Scientist: The target is a DUF1330 domain-containing protein from Pseudomonadota, possibly a single domain of it: MPAYVIGEVKILKPDELGAYGRMVAEAVARYGGRYLARGAEPFVFEGGPAHNVLLIEFPDGETARKWYASPEYQAAKKLREGKTNLRLCVIEP

The starting nanobody is: QLQLVESGGGLVQAGGSMRLSCAASRNIINFALGWHRQAPGKQRELVAKIGSSSIEYADSVKGRFTISRDNTKNTVYLQMNSLKVEDTAVYYCAAFDLFWWDLYWGQGTQVTVSS

Computed backbone of the complex, before any changes:
């Protein structure tokens, strides 16, 4: 059953992120993930202002967790420290 | 890989209007677009940005400036009305690639508002 990584992101320092974007995309691809949305702006029905949305499909929840813990993703994560506000989680619907 | 070219700047009297244009070298549908400005001796600041359905303005320009985009022409615009001397700056077009998270800048266009 596919798992879905969901992110809400506000970019604070966009001119300092270039390498992050490519590194994280490579890590996602390495673990068989694919982006369904990357930086998509939600149309808000309720709940006030929203940030841009990330949605990544993985083959299963175990693989999504391996991706998050991977050296490749963790290296990318260090590049975004202090440069984004990000909420990131996974669901297995 | 994205080139941005601003046009429309120049000299204008206070109270006047001016429209800036920014032509992109390719399709902008997957980009967030914006205008920034830098006055002499100051840091570059956001003026306005436009996504697919949202628009944001700096407080200092609300009600006077309007950002718009035409995806079929790969162009973003800034309509500046009721110009003030403090609006004098170099105005830069910016485009943020929503897939790669790369930021692209134009070379800037000078706007000078005289009293």
């Amino acid at each position: 059953m596919p798992a879905y990584v969901i992110g809400e992101v506000k970019i604070l320092k966009p001119d300092e992120l270039g390498a992050y974007g490519r590194m994280v995309a490579e890590a996602v691809a390495r673990y068989g993930g694919r982006y369904l949305a990357r930086g998509a702006e939600p149309f808000v029905f309720e709940g006030g202002p929203a940030h841009n949305v990330l949605l990544i499909e993985f083959p299963d929840g175990e693989t999504a967790r391996k991706w998050y813990a991977s050296p490749e993703y963790q290296a990318a994560k260090k590049l975004r420290e202090g440069k984004t506000n990000l909420r990131l989680c996974v669901i297995e619907p | 890989q994205l080139q941005l070219v601003e046009s429309g700047g120049g000299l204008v009297q206070a109270g006047g209007s001016m429209r800036l244009s920014c032509a992109a070298s390719r399709n902008i549908i997957n980009f967030a677009l914006g205008w920034h400005r830098q006055a002499p001796g100051k840091q570059r600041e956001l003026v306005a940005k436009i996504g697919s359905s949202s628009i944001e303005y700096a407080d200092s320009v609300k009600g006077r400036f309007t950002i718009s985009r035409d995806n079929t022409k790969n162009t973003v615009y800034l309509q500046m009305n009721s110009l003030k001397v403090e609006d004098t700056a170099v105005y830069y077009c910016a485009a943020f690639d929503l897939f790669w998270w790369d930021l692209y800048w134009g070379q800037g266009t000078q706007v000078t508002v005289s009293s």

Where is the site?

Colleague: It spans a helical face around target L17 to A25, strand residues I11, R38 and G39, and loops bearing P14, D15 and E41. Numbering is sequential along each chain, not an antibody scheme. All structures, and all verdicts on binding, are computed rather than measured.

Scientist: Take F96I with L103R. Binder F96 rests on target I11 and P14, and binder L103 on target P14 and D15.

Colleague: This mutant is predicted to bind more weakly than the start, our template. No reliable pose emerges, but both swaps may reduce nonpolar cover over target P14.

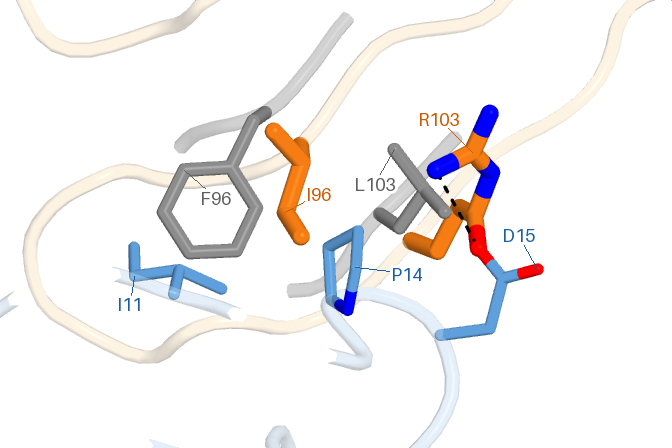
F96I and L103R near target I11, P14 and D15, with old side chains gray, new ones orange and target residues blue. In every panel, a dashed line is a polar contact in that particular model; the text counts only contacts that most of the models share.

Scientist: What about W101K with D102S? The tryptophan contacts target V9, I11, L17 and Y20; the aspartate pairs with target R22.

Colleague: That is predicted to be severely damaging. The pose is uncertain, though burying lysine's charge in a hydrophobic patch is probably costly.

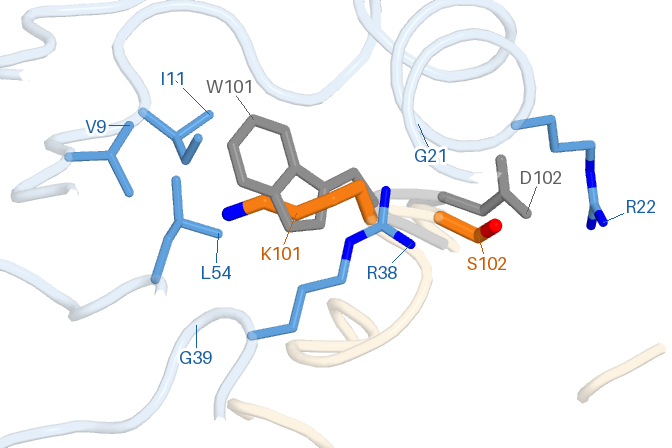
W101K and D102S, overlaid on the template's pose, near target V9, I11 and R22.

Scientist: And S52T with D102Y? The serine hydrogen-bonds to target E41, and the aspartate has that salt bridge.

Colleague: They are predicted to be tolerated, leaving the template unchanged. Threonine keeps only the backbone bond, and tyrosine trades the bridge for packing against target G18, so the bridge seems replaceable.

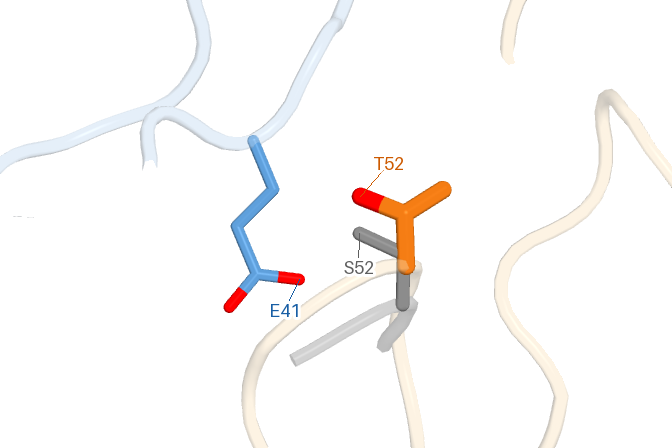
S52T beside target E41.

Scientist: Consider W100S with W101I. Binder W100 grazes the target helix and R38, while binder W101 covers the hydrophobic patch.

Colleague: The mutant is far inferior by the score and cannot be placed reliably. Removing both large rings probably sacrifices too much packing.

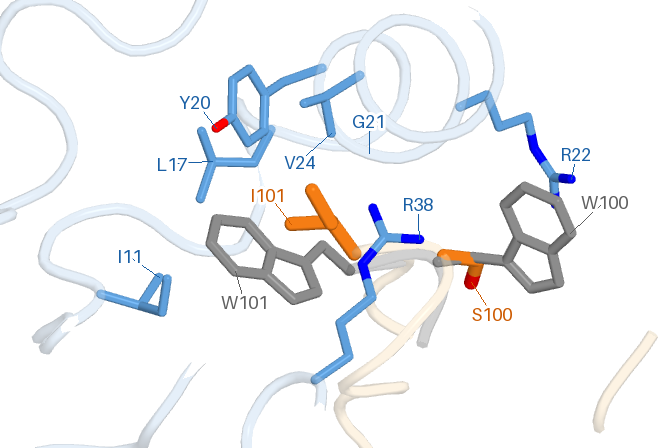
W100S and W101I, overlaid on the template's pose, near target L17, Y20 and R38.

Scientist: What of G51I with S52K? The glycine only brushes target E41, which the serine hydrogen-bonds.

Colleague: Predicted binding is about level, so the template stays. Binder positions 52 to 54 lose their bonds to target E41, but lysine packs against it and isoleucine reaches target P14. Binder H36 and K49 also engage target D15 and L12, perhaps compensating.

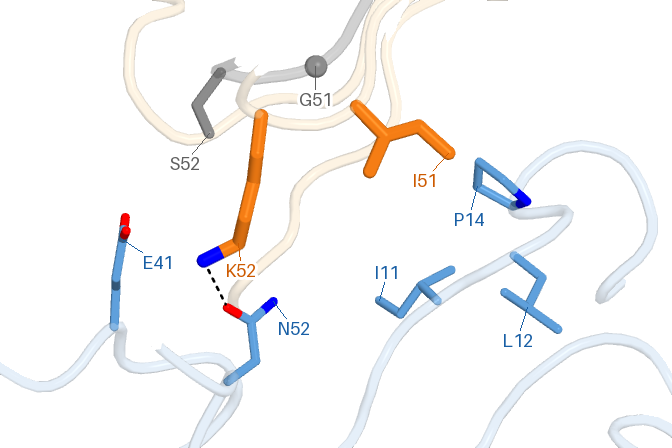
G51I and S52K near target L12, P14 and E41, with the old binder overlaid on the new pose.

Scientist: How about S53D with L98I? The serine's backbone bonds to target E41, and the leucine lies against target G39.

Colleague: Weaker binding is predicted, without a dependable pose. Aspartate may repel the target's glutamate.

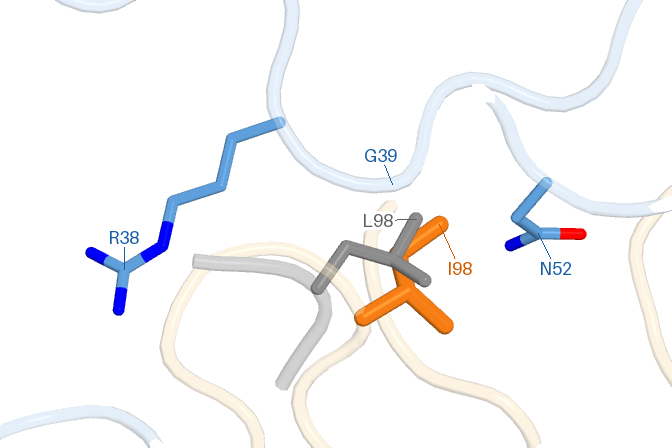
L98I near target R38, G39 and N52.

Scientist: And F99I with W101P? Binder F99 holds target R38 through packing and a backbone bond; the tryptophan occupies the hydrophobic patch.

Colleague: These swaps are predicted to be very damaging. The geometry is unresolved, but proline removes both a large ring and a backbone donor, and could distort CDR3.

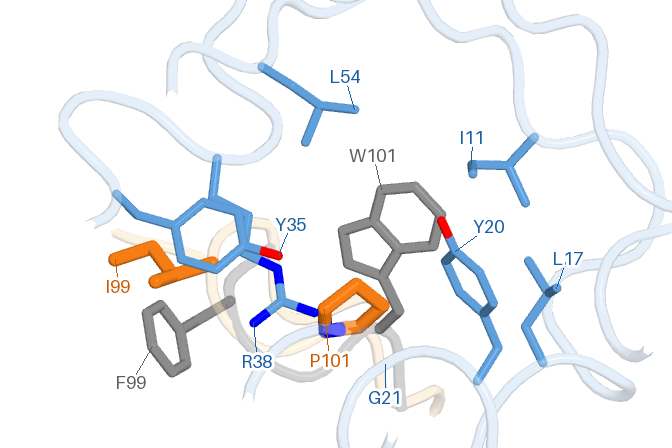
F99I and W101P, overlaid on the template's pose, near target L17, Y20 and R38.

Scientist: Take G51R with S54L. The glycine skims target E41, and the serine bonds to it through backbone and side chain.

Colleague: The pair is inferior by the score, with no trustworthy pose. Losing serine's hydroxyl is a plausible cause.

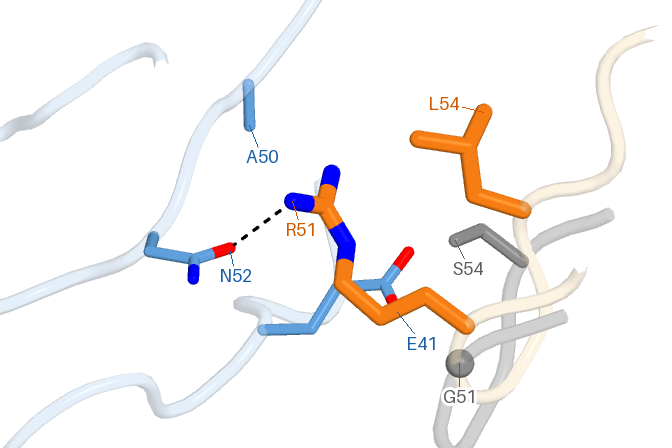
G51R and S54L near target E41, A50 and N52.

Scientist: What about S54D with F96L, changing that same serine and the ring on target I11 and P14?

Colleague: This mutant is predicted to bind more weakly. Its placement is unclear; repulsion from target E41 or reduced packing could contribute.

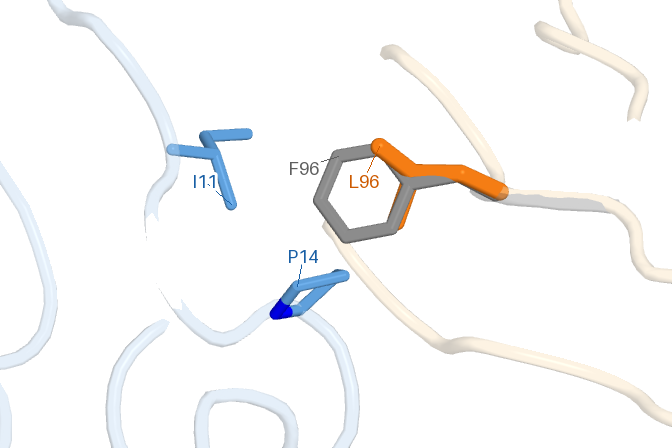
F96L near target I11 and P14.

Scientist: And L98R with W101Y? The leucine touches target G39, and the tryptophan target V9, I11, L17 and Y20.

Colleague: The pair is predicted to be advantageous and becomes the template. Arginine keeps the leucine's contact and adds a salt bridge to target E41. Tyrosine contacts target I11, L17, Y20 and G21, with a backbone bond to G18. Either swap could supply the gain.

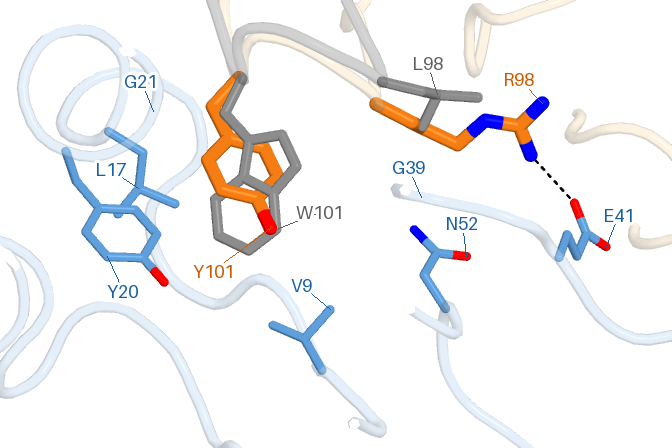
L98R and W101Y near target L17, Y20, G39 and E41.

Scientist: Consider S53Q with F99E. Here the serine hydrogen-bonds to target E41, and the phenylalanine holds target R38.

Colleague: The mutant is predicted to bind more tightly, so both swaps join the template. Glutamine keeps the backbone bond and spreads over target E41, P42 and F43. Glutamate preserves the hold on target R38, where binder W100 now packs too, although binder Y101 loses its backbone bond. Broader packing and complementary charge may both help.

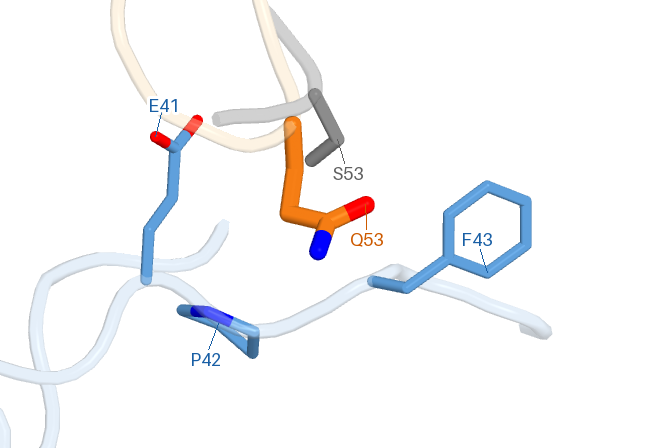
S53Q near target E41, P42 and F43.

Scientist: What of W100Q with L103W? The tryptophan now lies across target G21, R22, A25 and R38, and the leucine on target P14 and D15.

Colleague: Much weaker binding is predicted, and no pose is convincing. Glutamine probably cannot replace the broad ring, while the new tryptophan may crowd the target loop.

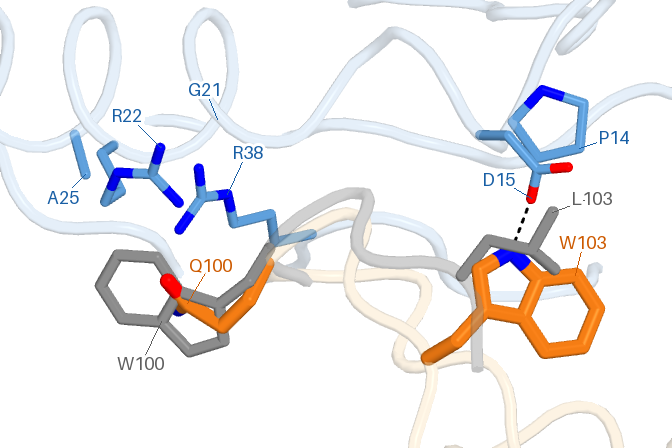
W100Q and L103W near target P14, D15, R22 and R38.

Scientist: How about S54Y with Y101F? The serine bonds to target E41; binder Y101 contacts target I11, L17, Y20 and G21.

Colleague: By the score, that is inferior. Phenylalanine keeps those contacts, while binder Y54 packs against target E41 and H51 without serine's hydrogen bonds. Their loss may outweigh new bonds from binder E56 and R98.

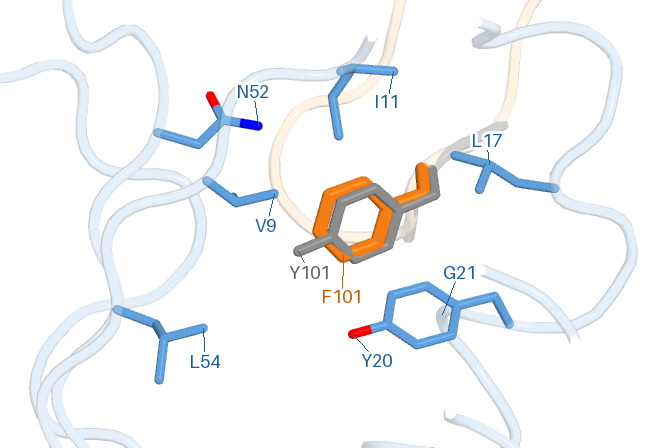
Y101F near target I11, L17, Y20 and G21.

Scientist: And G51F with R98G? The glycine hardly reaches target E41, while the arginine bridges to it and touches target G39.

Colleague: This is predicted to be tolerated, and the template stands. The bridge disappears and binder S52 and Q53 lose bonds, but phenylalanine lies along target E41, P42 and A50 to N52, and binder N30 engages target E41. These gains may offset the losses.

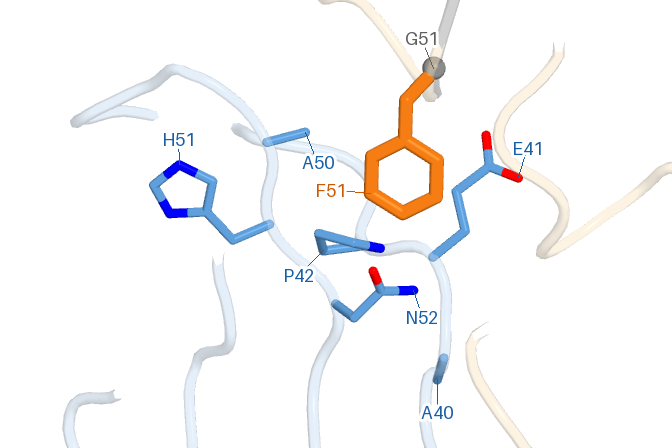
G51F near target E41, P42 and H51, with the old binder overlaid on the new pose.

Scientist: Take Y101W with D102E, at the target's hydrophobic patch and the bridge to its R22.

Colleague: Together they are predicted to be damaging. The bridge survives, and tryptophan adds packing and hydrogen bonds, while binder F96 loses target L17 and binder E99 stops packing against target R38. The contacts don't clearly explain the result.

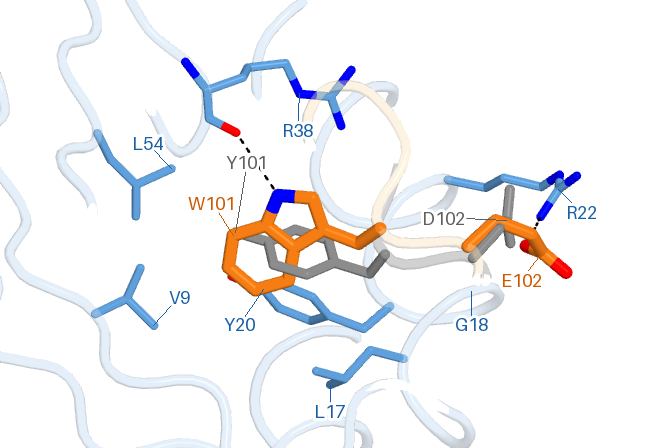
Y101W and D102E near target L17, Y20, R22 and R38.

Scientist: What about S52F with Y101Q? The serine bonds to target E41, and the tyrosine covers the patch.

Colleague: That mutant is predicted to bind far more weakly. No firm pose is available, but polar glutamine probably suits the patch poorly.

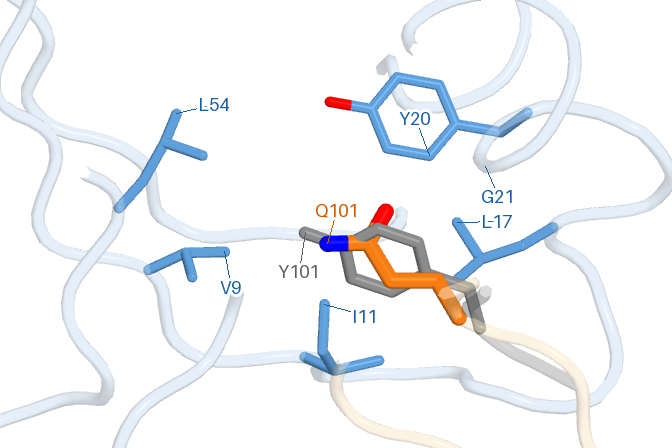
Y101Q near target I11, L17 and Y20.

Scientist: And F96I with W100R? The phenylalanine touches target I11, P14 and L17, and the tryptophan target G21, R22, A25 and R38.

Colleague: It is inferior by the score. Isoleucine retains only target P14, and arginine sits near target R22, suggesting lost packing plus repulsion. Binder R98 also loses its salt bridge.

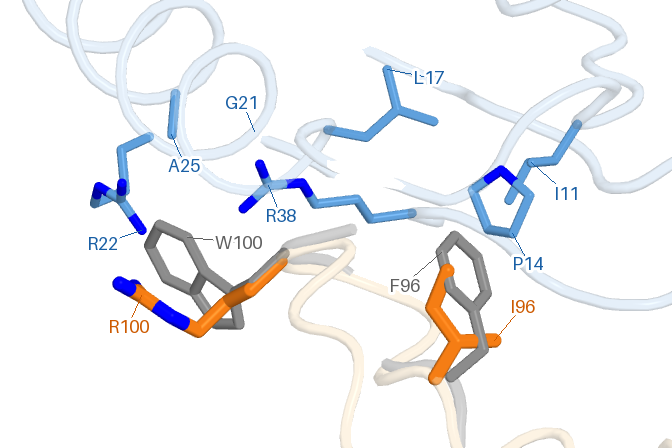
F96I and W100R near target I11, P14, R22 and R38.

Scientist: Consider Q53Y with Y101L. The glutamine spans target E41 to F43, and binder Y101 contacts target I11, L17, Y20 and G21.

Colleague: This mutant is superior by the score and becomes the template. Binder Y53 keeps glutamine's contacts, perhaps fitting target P42 and F43 better with its ring. Leucine gives up target I11 but bonds backbone to backbone with target G18. Binder S52 exchanges a hydrogen bond for packing, and binder F96 loses target L17. Neither swap can be credited alone.

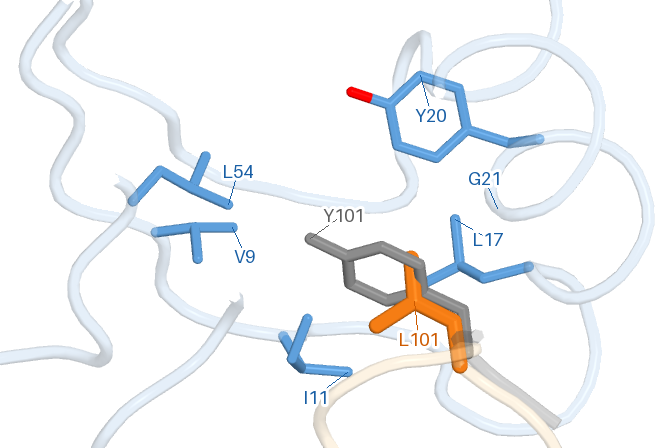
Y101L near target I11, L17, Y20 and G21.

Scientist: Which design ranks highest overall?

Colleague: That template, predicted to bind far more tightly than the start. It carries S53Y, L98R, F99E and W101L: QLQLVESGGGLVQAGGSMRLSCAASRNIINFALGWHRQAPGKQRELVAKIGSYSIEYADSVKGRFTISRDNTKNTVYLQMNSLKVEDTAVYYCAAFDREWLDLYWGQGTQVTVSS

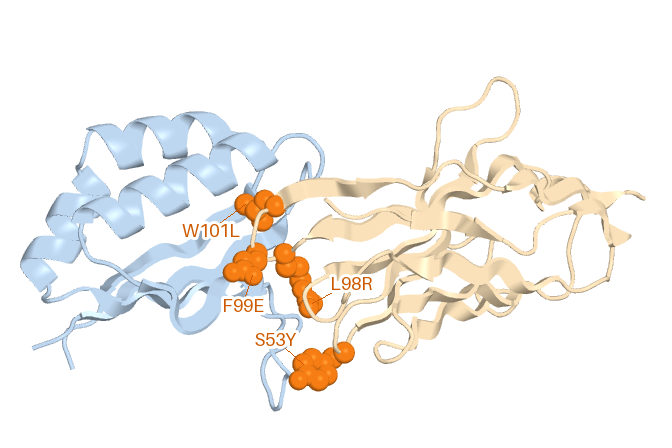
The final complex, with the target pale blue, the binder pale orange and side chains differing from the start as orange spheres.

Scientist: So what does this target want from a binder?

Colleague: Paired swaps make single preferences tentative, but the predictions favor nonpolar packing from CDR3: binder F96 and L103 around target P14, binder W100 across target R22, A25 and R38, and leucine or tyrosine at binder 101 against target L17 and Y20. They also favor binder R98 near target E41 and binder E99 near target R38, although the salt bridges from binder 98 and 102 appear replaceable.

In CDR2, they favor serine at 54 for bonding to target E41 and a larger neutral residue at 53 over target P42 and F43, while binder 51 and 52 are more permissive. They disfavor acids at binder 53 or 54, shrinking binder 96, removing the ring at binder 100, and lysine, glutamine or proline at binder 101.